The starting design was a 67-residue minibinder modeled against the [ribosomal protein bS18]-alanine N-acetyltransferase of Faecalibacillus intestinalis. All structures and binding outcomes described here were computed predictions, with none measured.

Target sequence: MSIREMKVDDLKRIVELEKDLFLSPWNEEDFIHELKENPMAGYYILEKENQIIGYIGLWFLGDQCQITTIATDRHFQGQGYASQLMEYALEKSEELHYQNVNLEVRVSNVKAIALYQKFGFKNVAVRKRYYSNGEDAYLMIKELEG

Starting design: MERLKITKLFKFKNGTRVLGEFDPQTPFEEIIEEGLETLELVKDSEEDRERVIRFFAYVLIWGLYYQ

The two are predicted to dock like this:
Amino acid sequence: MSIREMKVDDLKRIVELEKDLFLSPWNEEDFIHELKENPMAGYYILEKENQIIGYIGLWFLGDQCQITTIATDRHFQGQGYASQLMEYALEKSEELHYQNVNLEVRVSNVKAIALYQKFGFKNVAVRKRYYSNGEDAYLMIKELEG
Amino acid sequence: MERLKITKLFKFKNGTRVLGEFDPQTPFEEIIEEGLETLELVKDSEEDRERVIRFFAYVLIWGLYYQ
């Protein structure tokens, strides 16, 4: 089991996961744009037995890191794999001496919110009607010691 | 596709906190003006001013890739 950089060759599988997991999934062109044209982006996949079972997207923005997406194959949820992706993102942010890691999450996504709270993220604001279906987002932040 | 936003989030040494956001359609002039306003909050701290400048440079660069 390993975490590695996402590559264009991974995207057929990543888009399948997006469609299964999210109400407004990204398509292949969205990921290609992030991988090839966004110099602040880092996208990583979690592999188990040569199968892509999860991924995480990060934006590195000076002294803060924003998590843009984190996903685990529905069949592998509840087994600590999302936690491994989160640990990887936090380790990278700590190595870079960042001040915080932050993210938005649907207010209805109680499982994700619980995971973020376990890692020390705190709810600091509500972004009204952040998502295309009109759902609010919590803005959550984990402050780092640098 | 959900529209992604950049979160402006600072806790400065003088205790001031700022929270905001930018989306891909935010005009560059608005980003620059907000940066100047944020710098006024921390004019007595070179470290915090450098943090603000670096962050807004990334926001402007990000805007170039999403415009």

The binder's N-terminal loop and first strand lay along the target. In the loop, E2 formed a salt bridge with target R106, and L4 rested against target W26 and W59. The backbone of binder K5 and T7 hydrogen-bonded to the target strand bearing Q64 and Q66. From the second strand, E21 paired with target R127. The binder's second helix ran from a salt bridge between R51 and target D63 to Y65 and Y66, which met the target helix carrying H33 and E34.

## Round 1: E21K/F55L

The first round tested E21K/F55L, which was predicted to hurt binding. Binder E21 had formed a salt bridge with target R127, and F55 had leaned on target Q64. The variant could not be placed reliably on the target. A lysine beside R127 may have been repelled, or the smaller leucine may have fitted less well, but the two effects could not be separated. Neither swap was kept.

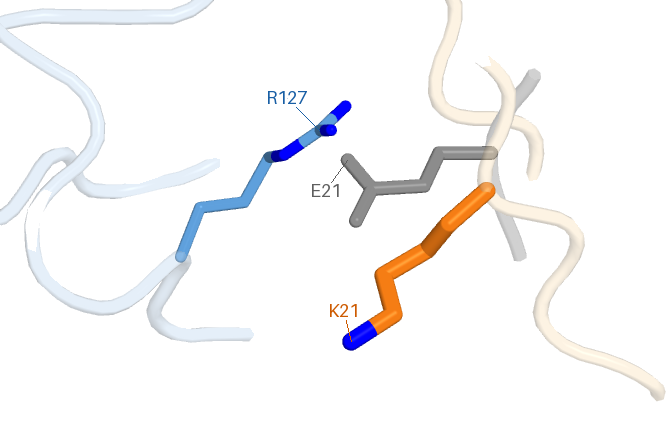
E21K beside target R127, with the old side chain in gray, the new one in orange and target residues in blue. Here and below, any dashes link polar atoms that lie close in one sampled model; the text counts only contacts that most of the models share.

## Round 2: Y66W

The predicted affinity of the Y66W variant came out about even with that of the starting design. Tryptophan preserved the contact with target H33 but lacked tyrosine's hydrogen bond to target E34, suggesting that this bond was dispensable. Elsewhere, binder R17 gained a salt bridge with target E143, and K5 lost a backbone hydrogen bond to target Y130. Tyrosine was retained.

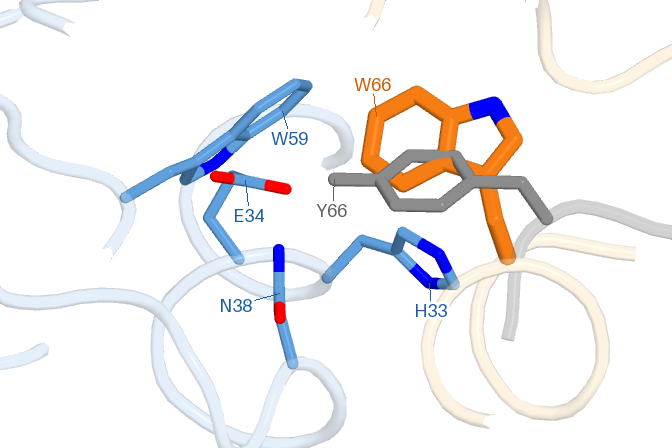
Y66W with target H33, E34, N38 and W59.

## Round 3: T7S/E21F/Y65S

Against the starting design, T7S/E21F/Y65S was predicted to give a better binder. S7 kept threonine's hydrogen bonds to target Q64, Q66, E104 and R127, while losing its contact with target L139. F21 gave up the salt bridge but still lay against target R127, as aromatic rings often do with arginine. At the end of the second helix, S65 traded tyrosine's contacts with target E37 and P39 for an added hydrogen bond to target H33.

Binder L9 also shifted onto target N102 and L139, and F55 reached target L61. No single swap could be credited, and all three were carried forward.

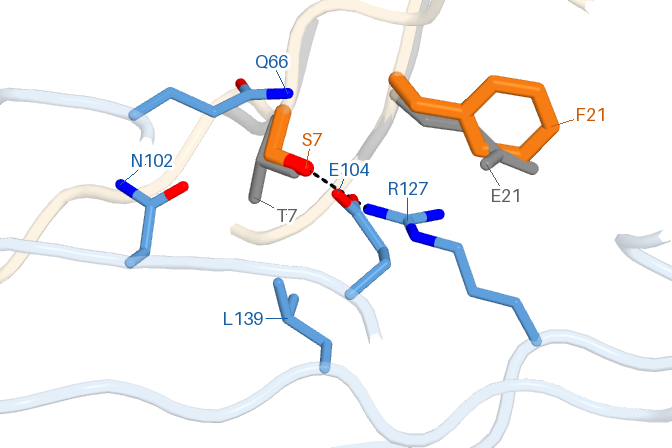
T7S and E21F with target Q66, N102, E104, R127 and L139.

## Round 4: Y66H

The modeled interaction of the Y66H variant lost strength against the best design so far. Binder Y66 had rested on target H33, whereas the histidine variant settled into no dependable position. Since tryptophan had been tolerated, histidine's ring may have been too small or too polar. The swap was dropped.

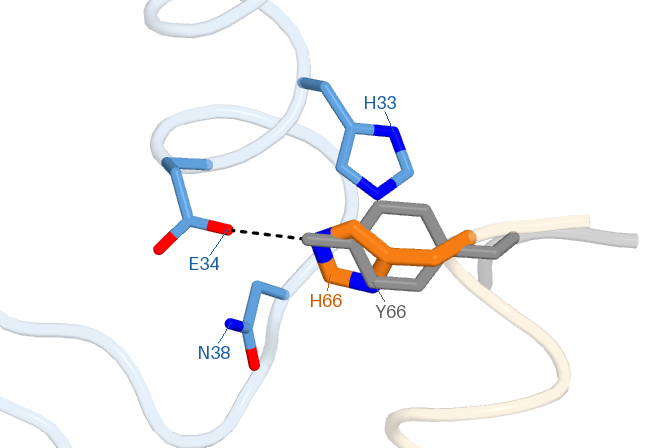
Y66H with target H33, E34 and N38.

## Round 5: Y66N

The modeled complex suggested that Y66N loosened binding relative to the best design so far. Asparagine only grazed target H33, and the neighboring binder S65 lost its side-chain hydrogen bond to that residue. Farther away, binder G20 lost a backbone bond to target R127. Together, the variants at position 66 suggested that covering H33 called for a large aromatic surface. Y66 stayed.

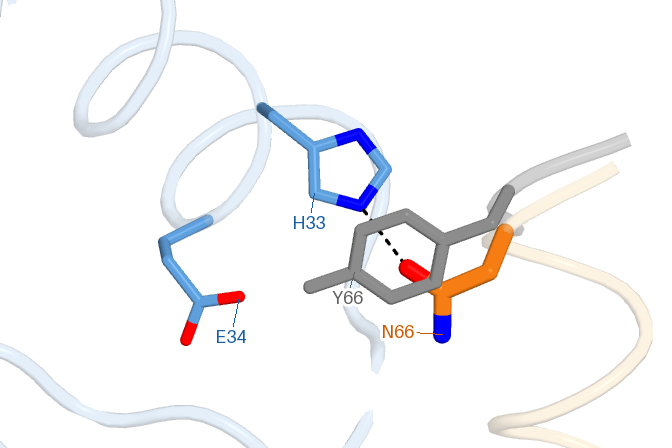
Y66N with target H33 and E34.

## Round 6: L9F

Next came L9F, in the binder's first strand, which was predicted to help binding. Leucine had touched target N102 and L139. Phenylalanine instead lay against target I141, and its backbone formed a hydrogen bond with target Q64. The larger hydrophobic side chain may have seated the strand better, although binder L4 lost contact with target W59. F9 was carried forward.

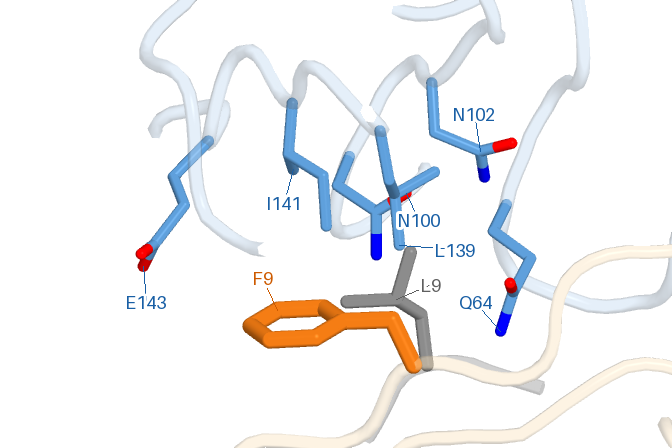
L9F with target Q64, N100, N102, L139, I141 and E143.

## Round 7: E2H/I6Y/S65V

The computed affinity of the E2H/I6Y/S65V variant came out far behind that of the best design so far, and no credible complex emerged. Binder E2 had paired with target R106 and hydrogen-bonded to S132, I6 had nestled among target M40, W59 and L61, and S65 had hydrogen-bonded to target H33. Histidine removed the negative charge, tyrosine added bulk and valine removed a hydroxyl. Any of these could have contributed, and none was kept.

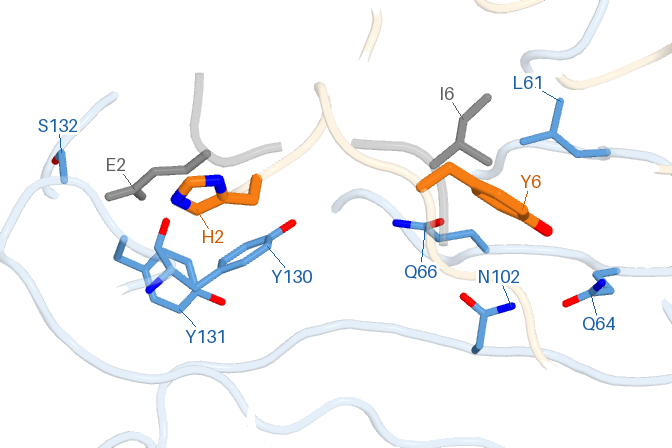
E2H and I6Y with target L61, Q64, Q66, N102, Y130, Y131 and S132.

## Round 8: Y58D

Against the best design so far, Y58D was predicted to leave the design a better binder. Tyrosine, in the second helix, had lain against target M40, L61 and G62. Aspartate still touched M40 and L61 and now hydrogen-bonded to the G62 backbone. A short carboxylate can accept a bond from a loop's backbone amide, which may explain the gain. Binder L4 also regained target W59, while G20 lost its backbone bond to target R127. D58 was carried forward.

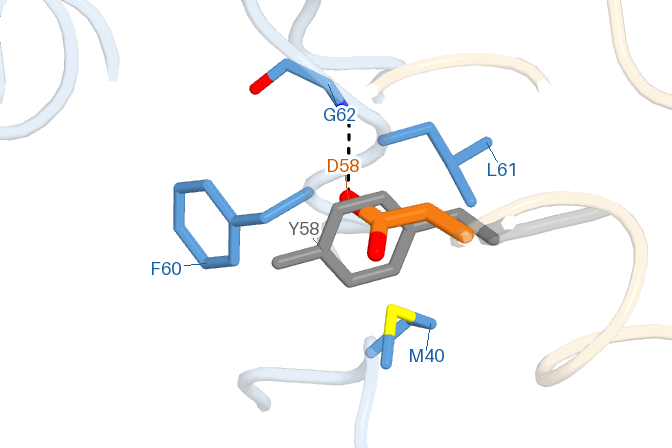
Y58D with target M40, F60, L61 and G62.

## Round 9: E50K

The modeled interaction of the E50K variant roughly kept the strength of the best design so far. Neither glutamate nor lysine at this position in the second helix made lasting contact with the target. Binder R51 lost its packing against target D63, and S65 a hydrogen bond to target H33, at no evident cost. E50 was retained.

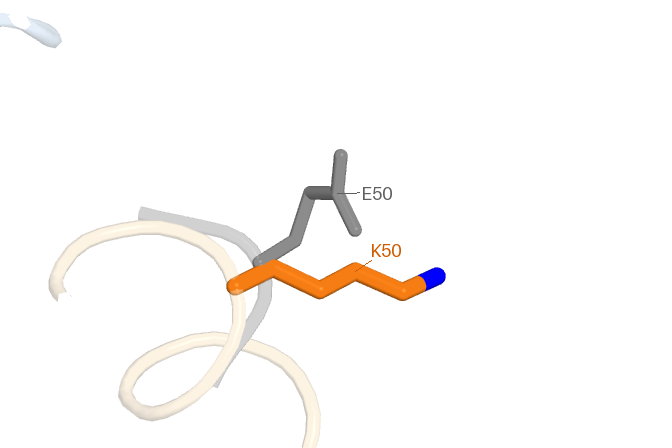
E50K, with no target residue near enough to be drawn.

## Round 10: K5R/K8A

The modeled complex suggested that K5R/K8A tightened binding relative to the best design so far. Binder K5 had lain along target Y130, with its positive charge close to that of target R127. Arginine kept the Y130 contact and the backbone bond to target Q66, added a hydrogen bond to the Y130 backbone, and no longer crowded R127. Position 8 only brushed target Q64 as either lysine or alanine, and binder S7 gained a backbone bond to target N102.

The clearer contact changes were at position 5, but neither swap was tested alone. Both were carried forward.

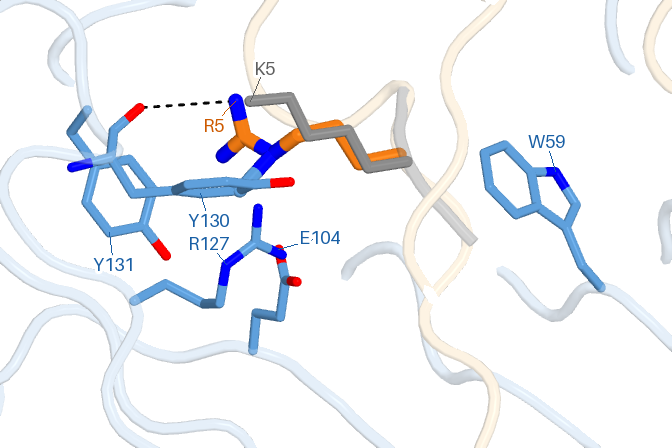
K5R with target W59, E104, R127, Y130 and Y131.

## Round 11: A57E

This round examined A57E, which was predicted to make little difference to binding. Although it sat next to D58 in the binder's second helix, position 57 made no consistent target contact as either residue, so the added charge presumably had no partner to attract or repel. The swap was not kept.

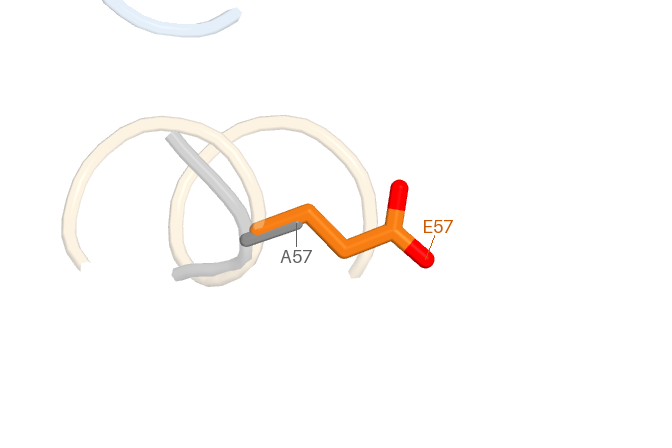
A57E, with no target residue within drawing range.

## Round 12: L4A

The predicted affinity of the L4A variant fell far behind that of the best design so far. Binder L4 had rested against target W26 and W59, and without it no reliable binding position was found. Alanine's methyl group was probably too short to reach these indole rings, depriving the loop of a hydrophobic anchor. L4 stayed.

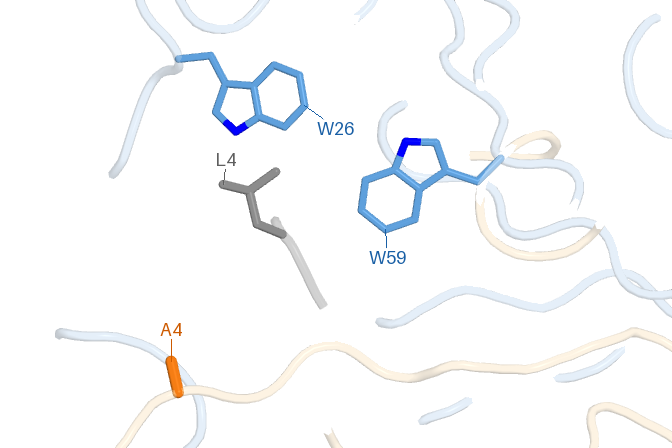
L4A with target W26 and W59, laid onto the earlier design's pose.

## Round 13: L4A/F28L

Against the best design so far, L4A/F28L was predicted to give a much poorer binder, again without a well-defined complex. Binder F28, in the first helix, had not engaged the target. Shortening L4 had already produced such a drop by itself, so this round showed only that F28L did not rescue it. Both swaps were dropped.

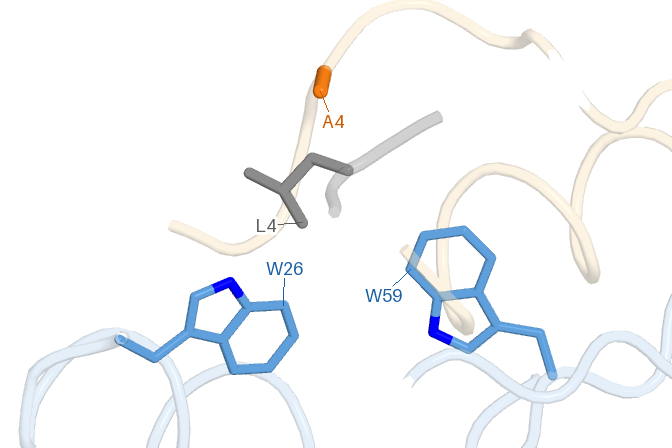
L4A overlaid on the earlier design's pose, beside target W26 and W59.

## Round 14: E50K

The modeled interaction of the E50K variant, now built on the design carrying K5R/K8A, lost much of the strength of the best design so far. The variant had no convincing placement, although binder E50 had made no lasting target contact and the same swap had been about neutral in round 9. The contacts did not explain the difference, which could have reflected the changed background or variability in the prediction. E50 was retained.

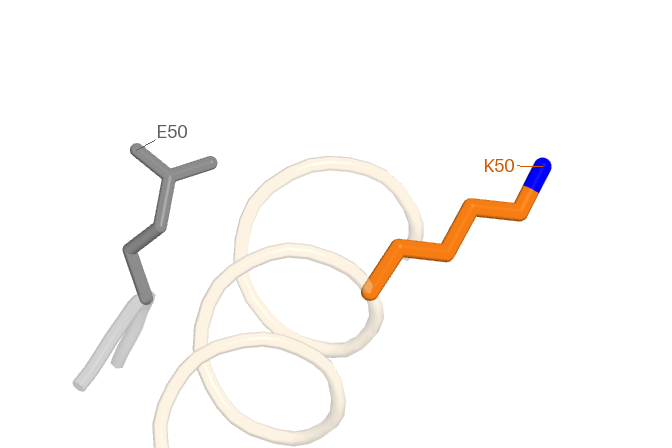
E50K laid onto the earlier design's pose, with no target residue close enough to be drawn.

## Round 15: E2L

The modeled complex suggested that E2L loosened binding relative to the best design so far. Glutamate had formed a salt bridge with target R106, hydrogen-bonded to target S24 and S132, and touched Y131. Leucine replaced all of this with a contact to target W26. The adjacent binder R3 also lost its salt bridge with target E18, its hydrogen bond to T69 and its contact with W26. The carboxylate thus appeared both to suit this polar site and to help position the loop. E2 stayed.

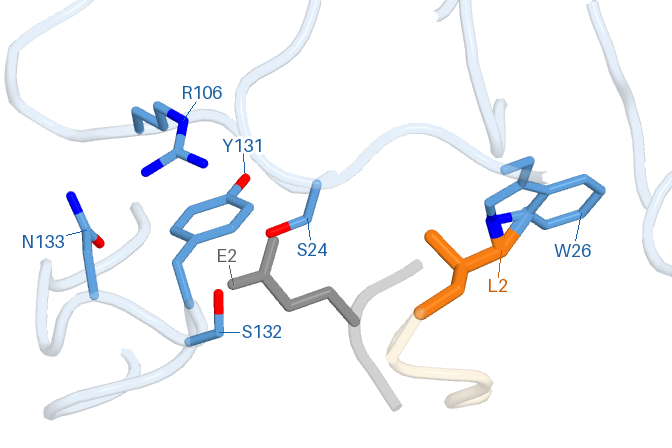
E2L with target S24, W26, R106, Y131, S132 and N133.

## Round 16: L4E/R5W/K11R

The next variant, L4E/R5W/K11R, was predicted to hurt binding severely and could not be positioned with any certainty. Glutamate put a charge where binder L4 had met target W26 and W59. Tryptophan replaced the arginine that had bonded to the target's Y130 backbone, while K11R preserved the charge that had paired with target E143. Given round 12, losing L4 was a plausible cause, though it was not isolated here. None of the swaps was kept.

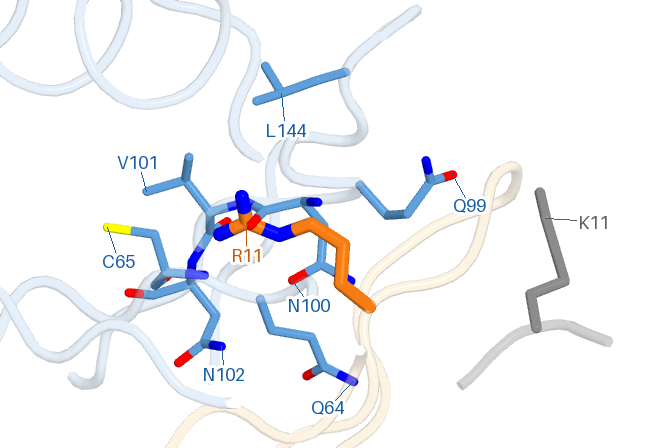
K11R laid onto the earlier design's pose, near target Q64, Q99, N100, N102 and L144.

## Round 17: Q25N

The computed affinity of the Q25N variant came out far behind that of the best design so far, with no trustworthy complex. Binder Q25 lay in a loop with no persistent target contact, and asparagine is only a methylene shorter. The contacts offered no explanation for so large a drop. Q25 was retained.

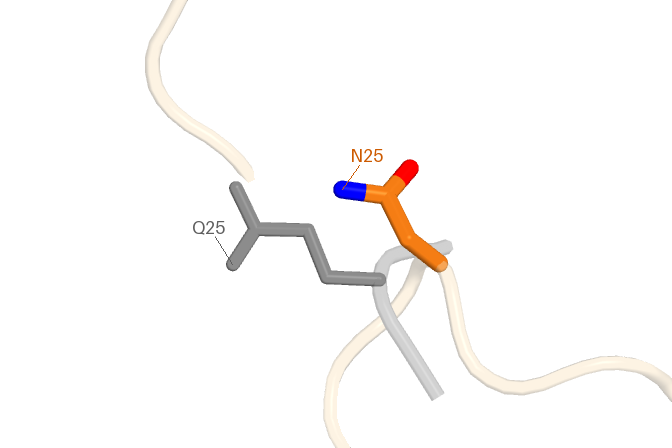
Q25N overlaid on the earlier design's pose, with no target residue near enough to be drawn.

## Round 18: L41E

Against the best design so far, L41E was predicted to leave binding essentially unchanged. Position 41, in the binder's first helix, did not engage the target as either leucine or glutamate, which probably explained why so large a chemical change mattered so little. The swap was not kept.

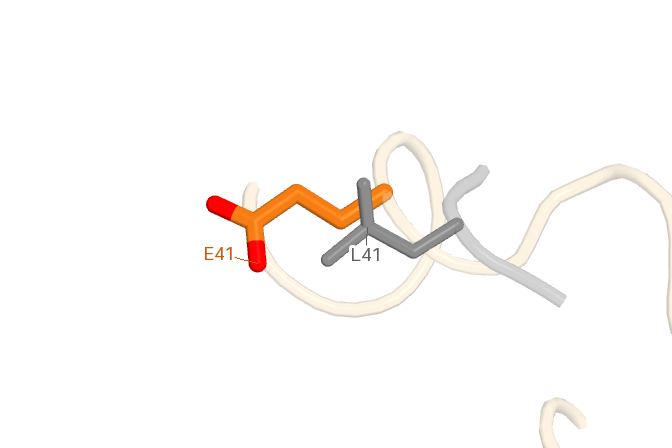
L41E, with no target residue close enough to be drawn.

## The final design and the target's preferences

The best design overall came from round 10 and carried K5R/T7S/K8A/L9F/E21F/Y58D/Y65S. It was predicted to bind far better than the starting design, and its interface was modeled with confidence.

Final design: MERLRISAFFKFKNGTRVLGFFDPQTPFEEIIEEGLETLELVKDSEEDRERVIRFFADVLIWGLSYQ

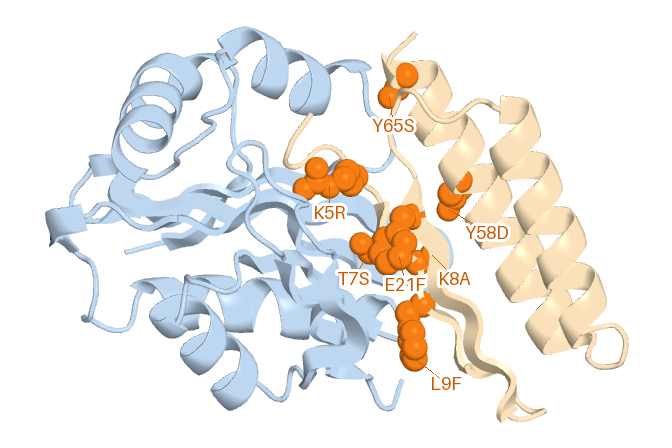
The whole final complex, with the target in pale blue, the binder in pale orange and side chains that differ from the start as orange spheres.

In the binder's N-terminal loop, the predictions favored a carboxylate at position 2 for target R106, S24 and S132, and a leucine-sized hydrophobe at position 4 for target W26 and W59. Between them, R3 paired with target E18. Along the first strand, I6 met target W59 and L61, while the backbone of residues 5, 7 and 9 hydrogen-bonded to target Q64, Q66, N100 and N102. Phenylalanine was preferred over leucine at position 9, against target I141.

In the second helix, the predictions favored aspartate at position 58 for the target's G62 backbone and a large aromatic residue at position 66 for target H33. Binder R5, S7, A8, F21 and S65 were supported only as parts of combined swaps.

The changes to avoid, by these predictions, were shortening L4, replacing the E2 carboxylate with a hydrophobe, and placing a smaller polar residue at position 66. Swaps away from the interface brought no predicted gain, and the unexplained losses with Q25N and, on one background, E50K argued for caution even there.